Mutating a minibinder against a UrcA family protein

The target was a UrcA family protein from Kordiimonadales, possibly a single domain of it: MKRSTFAFALLAVSLGAVPAAAENCGEPPLTVPSIPGDGGALTTDELRDARDTVIAYSNSVDAYLACMDERMVKLSPYMTKDQYARWTEDSNALHDGRRDLQIKLNEAIRAYRRAQG

The starting design was a 64-residue minibinder: GKTYKEKLAEIRKNLEKMLEKAEKELEKADEGDRESLKNVIAYLKKQIKFAKEQEELVEIILKV

Predicted structure:
Amino acid sequence: MKRSTFAFALLAVSLGAVPAAAENCGEPPLTVPSIPGDGGALTTDELRDARDTVIAYSNSVDAYLACMDERMVKLSPYMTKDQYARWTEDSNALHDGRRDLQIKLNEAIRAYRRAQG
Amino acid sequence: GKTYKEKLAEIRKNLEKMLEKAEKELEKADEGDRESLKNVIAYLKKQIKFAKEQEELVEIILKV
């Protein structure tokens, strides 16, 4: 019973891929920035600003999650089932927020292109 | 420095290496350890899928 979680940690160590540096990943980027909802009403410069916003947020999420994944491999021998579930839930929420923002930008690009039309 | 697109590819490749190692350990795992390993593998596969989707969406975004 208890070995299932702890053996998982041993496998992570045996993989030999645990980075030595990932002890603190900083603050999770929980605040998803806003972009305009009506792409058809945007100028080209406003659309580029929205794109840059999405890229910057995506960078911060991906850097944070890469760090957290490395910490999970290192720390999993010491995590309870509830801690693992919380880590997974938090990580998935960040992926979802980033993905939703990227989808909104894609929809804005499509509307912009139709308005140029 | 690396471009954003190159950073995303590096993140995906690192996740893929981690998945490969976890799958090798699953092949060797005792029965009691397999469920935890399958859960980590499922999480890694999901993160890799997201990383690939992000690489594709950034290509769309950069064309603007």

The site lay along the target's helices, where charged residues such as Asp62, Asp69 and Arg99 mingled with Ile55, Val73, Tyr84 and Trp87. The binder approached it with two helices, Tyr4, Ile11 and Met18 making contact from the first, and Val40, Tyr43, Gln47, Phe50, Gln54 and Ile61 from the second. All structures, and all verdicts on whether binding rose, fell or held, were computed rather than measured. Each mutant was built from and compared with the best design so far, the incumbent.

1. The first mutant had isoleucine in place of Leu57 and glutamate in place of Ile60, both in the binder's second helix. Leu57 had only grazed the target's Gln102, and Ile60 its Asn106 and Ile109. This mutant scored far above the start and became the incumbent. In a shifted pose, Ile57 packed against the target's Arg99, Gln102 and Ile103, with a backbone hydrogen bond to Asn106, while Glu60 lightly touched Arg113. Closer packing and favorable charge may both have helped, but their shares could not be separated.

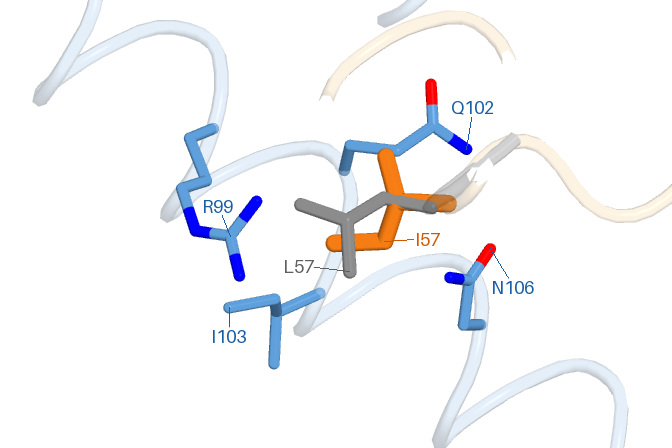
Isoleucine in place of Leu57 beside target Arg99, Gln102, Ile103 and Asn106, with the old binder laid onto the new pose, the old side chain gray, the new orange and the target's residues blue. Dashes in these pictures mark polar contacts in a single prediction; the text counts only contacts that most of the models share.

2. Arginine went in place of the binder's Glu60, which had brushed the target's Arg113. Predicted binding was far weaker. Arg60 found no lasting partner, the pose moved, and the binder's Tyr4 lost its contacts with target Ile55 and Ser58. Repulsion from the target's Arg113 and nearby Arg110 was a plausible cause.

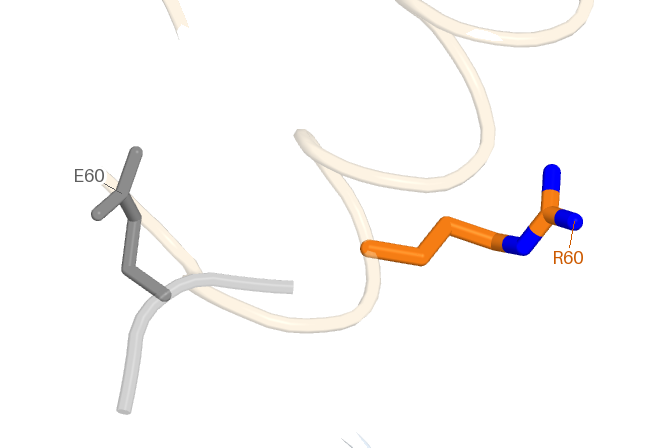
Arginine in place of Glu60, the old binder laid onto the new pose, with no target residue near enough to draw.

3. Lysine in place of Glu60 was another substitution at the binder position bordering target Arg113. The mutant ranked lower. Lys60 made no stable contact, the pose shifted again, and the binder's Ile11 left target Asp62. Lysine and arginine differ in shape, so their shared positive charge was the likely problem.

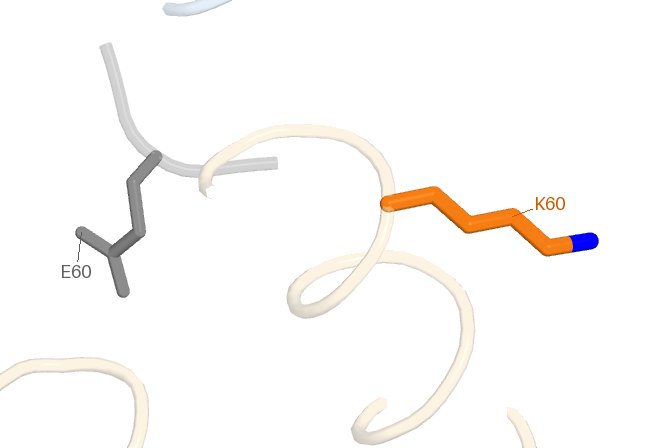
Lysine in place of Glu60, the old binder laid onto the new pose, with no target residue within drawing range.

4. Aspartate in place of Glu60 shortened the binder side chain beside target Arg113 by one carbon. It scored about level with the incumbent, which stayed. Asp60 formed a backbone hydrogen bond with Arg113. With the negative charge preserved, length appeared to matter little.

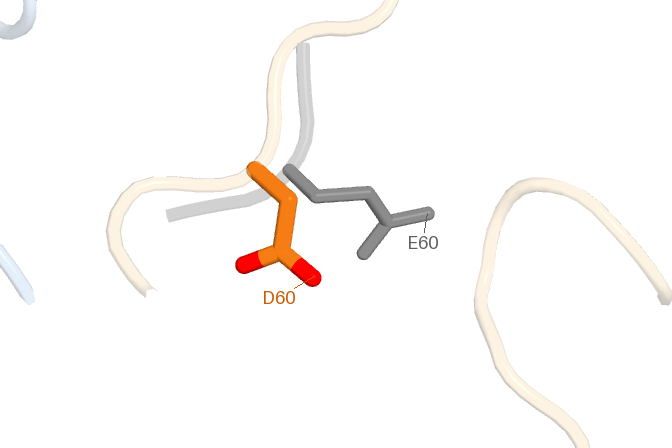
Aspartate in place of Glu60, with no target residue close enough to show.

5. Next came tryptophan in place of the binder's Tyr43, a second-helix residue that had packed against the target's Asp69, Met72, Tyr84 and Trp87 and hydrogen-bonded to Asp69. Predicted binding was essentially unchanged, and the mutation was not kept. Trp43 retained the hydrogen bond and lay against target Met68, Met72, Trp87 and Ser91. The patch seemed to accommodate a larger ring without rewarding it.

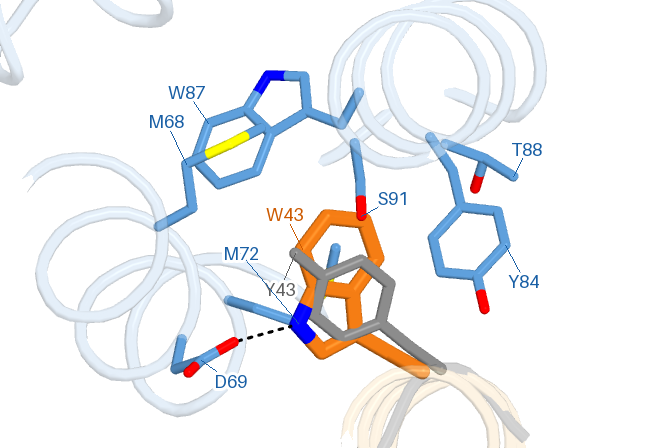
Tryptophan in place of Tyr43 among target Met68, Asp69, Met72, Tyr84, Trp87, Thr88 and Ser91.

6. Aspartate was put in place of the binder's Glu59, which had rested on target Asn106 and formed a salt bridge with Arg110. The mutant ranked about the same and was set aside. Asp59 lost steady contact, but the binder's neighboring Glu60 took over both interactions, which probably compensated.

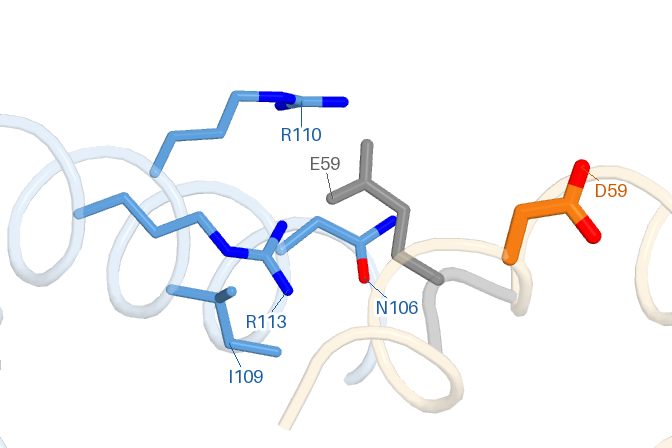
Aspartate in place of Glu59, with target Asn106, Ile109, Arg110 and Arg113.

7. This mutant combined glycine in place of Ser36 with leucine in place of Tyr43. The binder's Ser36 had touched target Ser76 and Pro77, with a backbone hydrogen bond to Ser76, and Tyr43 had occupied the patch around Met72 and Trp87. The pair scored far below the incumbent. Gly36 only skimmed target Ser76 and Tyr84, while Leu43 met Met72 and Thr88 but neither aromatic residue. Losing the ring, loosening the helix with glycine, or both could have been responsible.

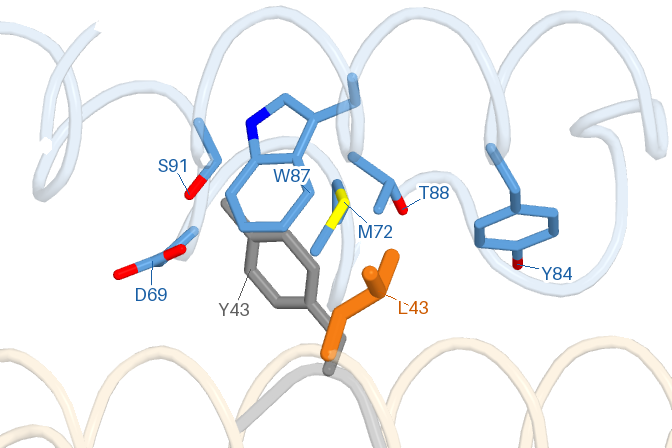
Leucine in place of Tyr43, with target Asp69, Met72, Tyr84, Trp87, Thr88 and Ser91.

8. Phenylalanine went in place of the binder's Val40, which had sat against target Val73, and lysine in place of Gln47, which had hydrogen-bonded to target Ser91 and His95. The ranking hardly moved, so the incumbent remained. Phe40 spread over target Met72, Val73 and Ser76, and Lys47 kept the Ser91 bond and made a salt bridge with Asp69. Lost hydrogen bonds, including those to target His95 and Ser76, may have offset these additions.

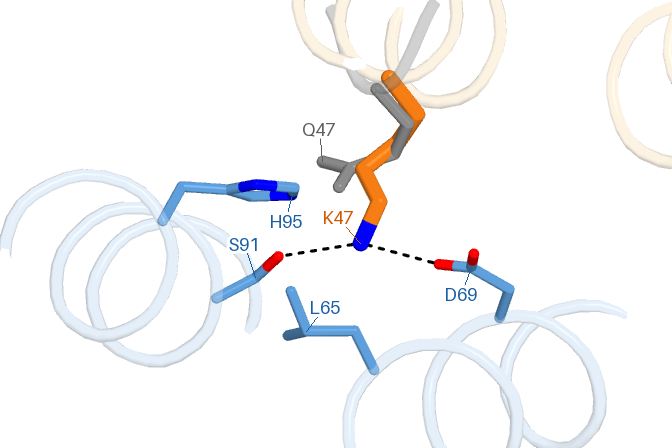
Lysine in place of Gln47, with target Leu65, Asp69, Ser91 and His95.

9. Glycine in place of Ile11 was paired with lysine in place of Glu60. Ile11, in the binder's first helix, had leaned on target Asp62, and Glu60 had bordered Arg113. This mutant ranked far lower. Neither new residue held a contact, and the binder's Ile57 lost its backbone bond to target Asn106. Lys60 alone had cost less, suggesting that glycine added harm by removing packing or destabilizing the helix.

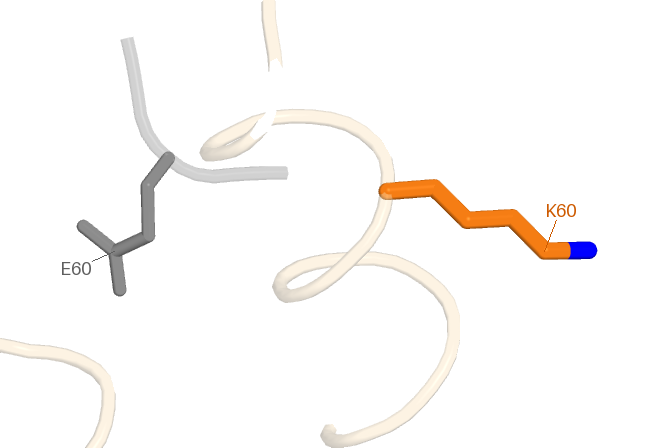
Lysine in place of Glu60, the old binder laid onto the new pose, with no target residue near enough to appear.

10. The binder received phenylalanine in place of both Tyr43 and Ile61. Tyr43 had bonded to target Asp69 beside Met72, Tyr84 and Trp87, while Ile61, late in the second helix, had contacted Arg51. The mutant scored on a par with the incumbent and was not adopted. Phe43 lay against target Trp87, Thr88, Ser91 and Asn92, and Phe61 against Leu47, Arg48 and Arg51. Either both mutations were neutral or their effects cancelled.

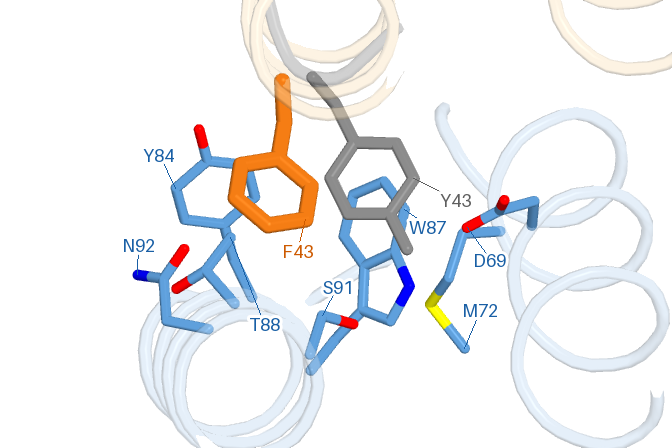
Phenylalanine in place of Tyr43, with target Asp69, Met72, Tyr84, Trp87, Thr88, Ser91 and Asn92.

11. In the binder's first helix, arginine went in place of Lys7 and phenylalanine in place of Leu15. The old residues had made only glancing contact with target Asn59 and Asp69, respectively. Predicted binding weakened. Arg7 hydrogen-bonded to Asn59 and Phe15 packed against Asp69, but the binder's Met18 came off target Glu70, and its Tyr43 off Trp87. The bulkier side chains may have disturbed the fit elsewhere.

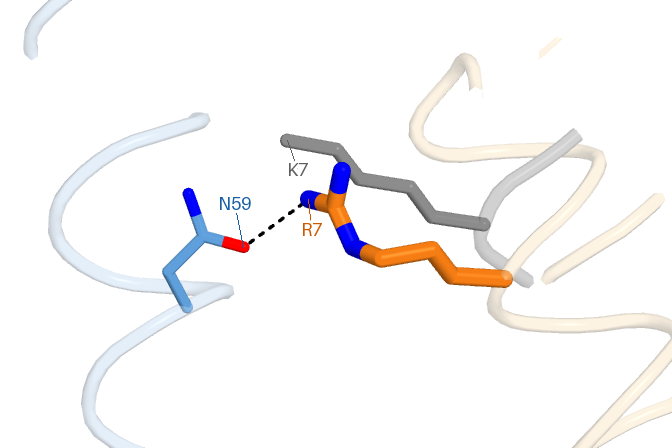
Arginine in place of Lys7, with target Asn59.

12. Lysine in place of Tyr43 was combined with serine in place of Ile61, changing the binder residues that had met the target's Met72–Trp87 patch and its Arg51. The result fell far below the incumbent in score. Lys43 still reached target Met72, Tyr84 and Trp87 but had no bond to Asp69, and Ser61 traded its packing for a hydrogen bond to Gln102. Either loss of nonpolar bulk could have accounted for the drop.

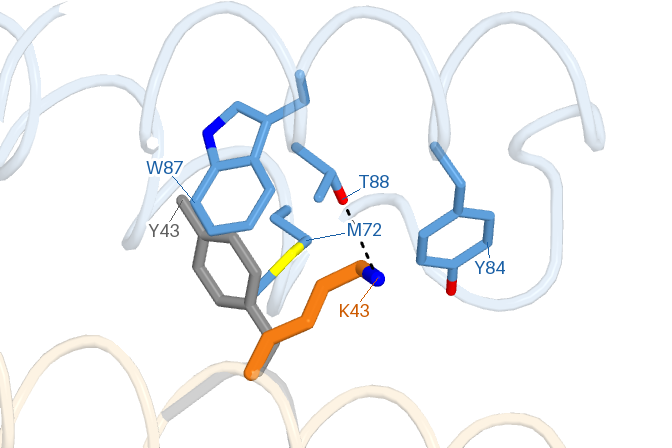
Lysine in place of Tyr43, the old binder laid onto the new pose, with target Met72, Tyr84, Trp87 and Thr88.

13. Phenylalanine was introduced in place of both Met18 and Leu44, one on each binder helix. Met18 had packed against target Glu70, and Leu44 had just reached Val73. The mutant ranked much lower. Phe18 had no consistent target contact, and although Phe44 met Asp69 and Val73, the binder's Val40 lost Val73 and its Val64 lost target Leu47. The rigid rings perhaps crowded this region, though neither was tested alone.

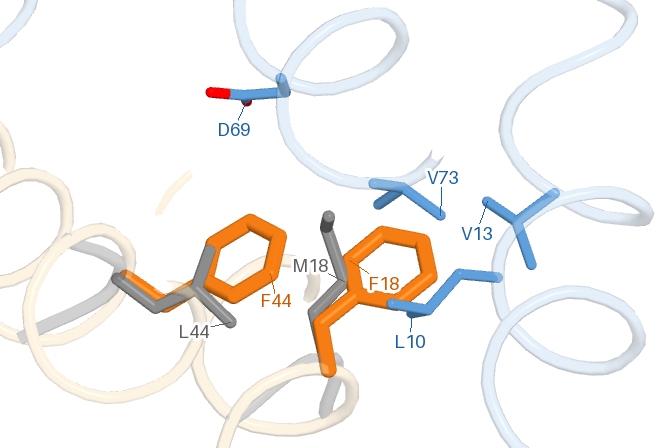
Phenylalanine in place of Met18 and Leu44, the old binder laid onto the new pose, with target Leu10, Val13, Asp69 and Val73.

14. Phenylalanine in place of Tyr43, made on its own, removed the hydroxyl from the binder ring that had hydrogen-bonded to target Asp69 and touched Met72, Tyr84 and Trp87. Predicted binding was stronger, and this mutant became the incumbent. Phe43 packed against Asp69, Met72 and Trp87, while the binder's Tyr4 and Gln54 gained hydrogen bonds to target Asp62. The ring apparently mattered more than the hydroxyl, which can be costly to bury. In hindsight, Phe61 had probably masked this benefit in mutant 10.

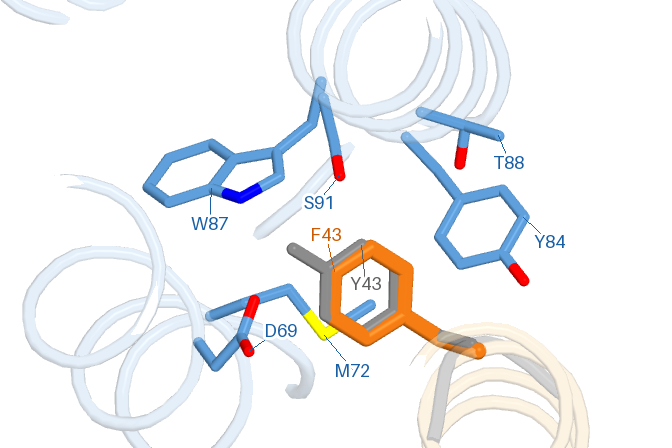
Phenylalanine in place of Tyr43, with target Asp69, Met72, Tyr84, Trp87, Thr88 and Ser91.

15. Valine went in place of the binder's Asn39, which had packed on and backbone-bonded to target Tyr84, and glutamine in place of Glu60, which had skirted target Asn106, Ile109 and Arg113. The two designs scored about alike, and the incumbent stood. Val39 kept the Tyr84 packing without the bond, and Gln60 hydrogen-bonded to Arg113. This suggested that position 60 did not strictly need a negative charge.

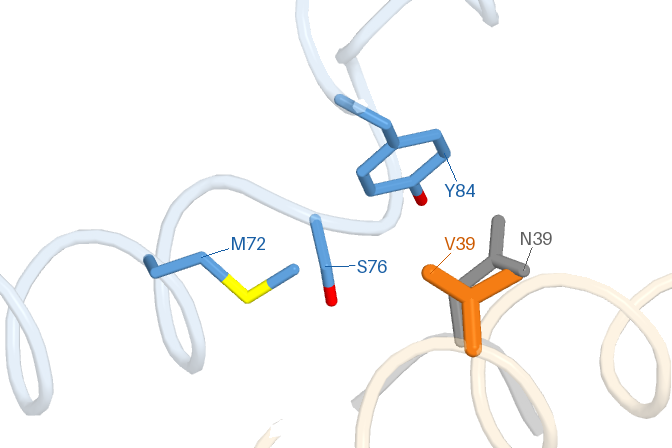
Valine in place of Asn39, with target Met72, Ser76 and Tyr84.

16. Glutamine in place of Tyr4 accompanied histidine in place of Asn14 in the binder's first helix. Tyr4 had covered target Ile55, Asn59 and Asp62, hydrogen-bonding to Asp62, and Asn14 had bonded to Glu70. The mutant scored below the incumbent. His14 preserved the Glu70 bond, whereas Gln4 touched Ile55 and bonded to Asn59 but left Asp62, as did the hydrogen bond from the binder's Gln54. Loss of the tyrosine was the likelier cause, though it was not isolated.

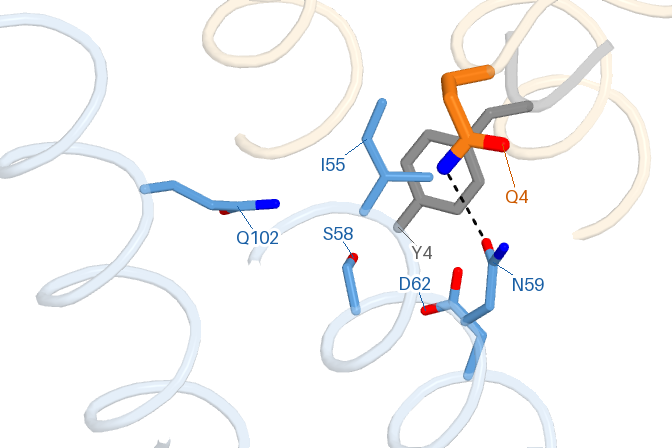
Glutamine in place of Tyr4, with target Ile55, Ser58, Asn59, Asp62 and Gln102.

The best design overall was mutant 14, which carried Phe43, Ile57 and Glu60, ranked far higher than the start, and had a confidently predicted interface: GKTYKEKLAEIRKNLEKMLEKAEKELEKADEGDRESLKNVIAFLKKQIKFAKEQEEIVEEILKV

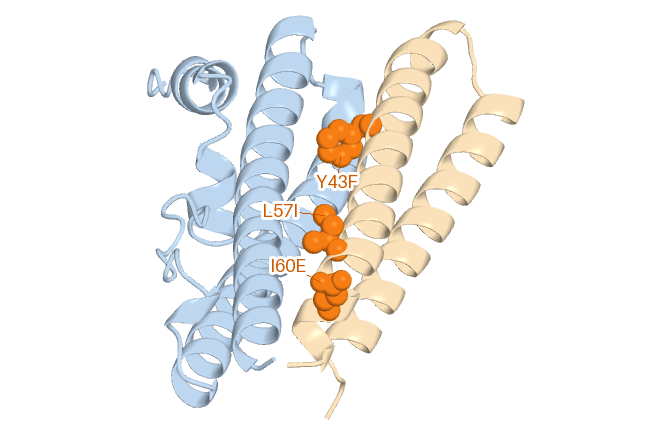
The whole final complex, with the target pale blue, the binder pale orange and the side chains differing from the start as orange spheres.

For this target, the predictions favored an aromatic ring at binder position 43, against target Met72 and Trp87, with phenylalanine ahead of tyrosine and tryptophan. They favored isoleucine at 57, beside target Arg99 and Gln102, together with an acidic or neutral polar residue at 60, near Arg113. On the binder's first helix, Tyr4 and Ile11 supplied ring and aliphatic packing around target Asp62. On the second, Gln47 and Gln54 provided hydrogen bonds, Glu53 paired with target Arg99, and Ile61, followed by Val64 in the loop, covered the stretch around target Ile55, Leu105 and Ile109.

The clearest thing to avoid was positive charge at binder position 60. On the less certain evidence of paired mutations, the predictions also disfavored glycine at 11 or 36, leucine or lysine at 43, serine at 61, glutamine at 4, and added bulk at 7 and 15 or at 18 and 44.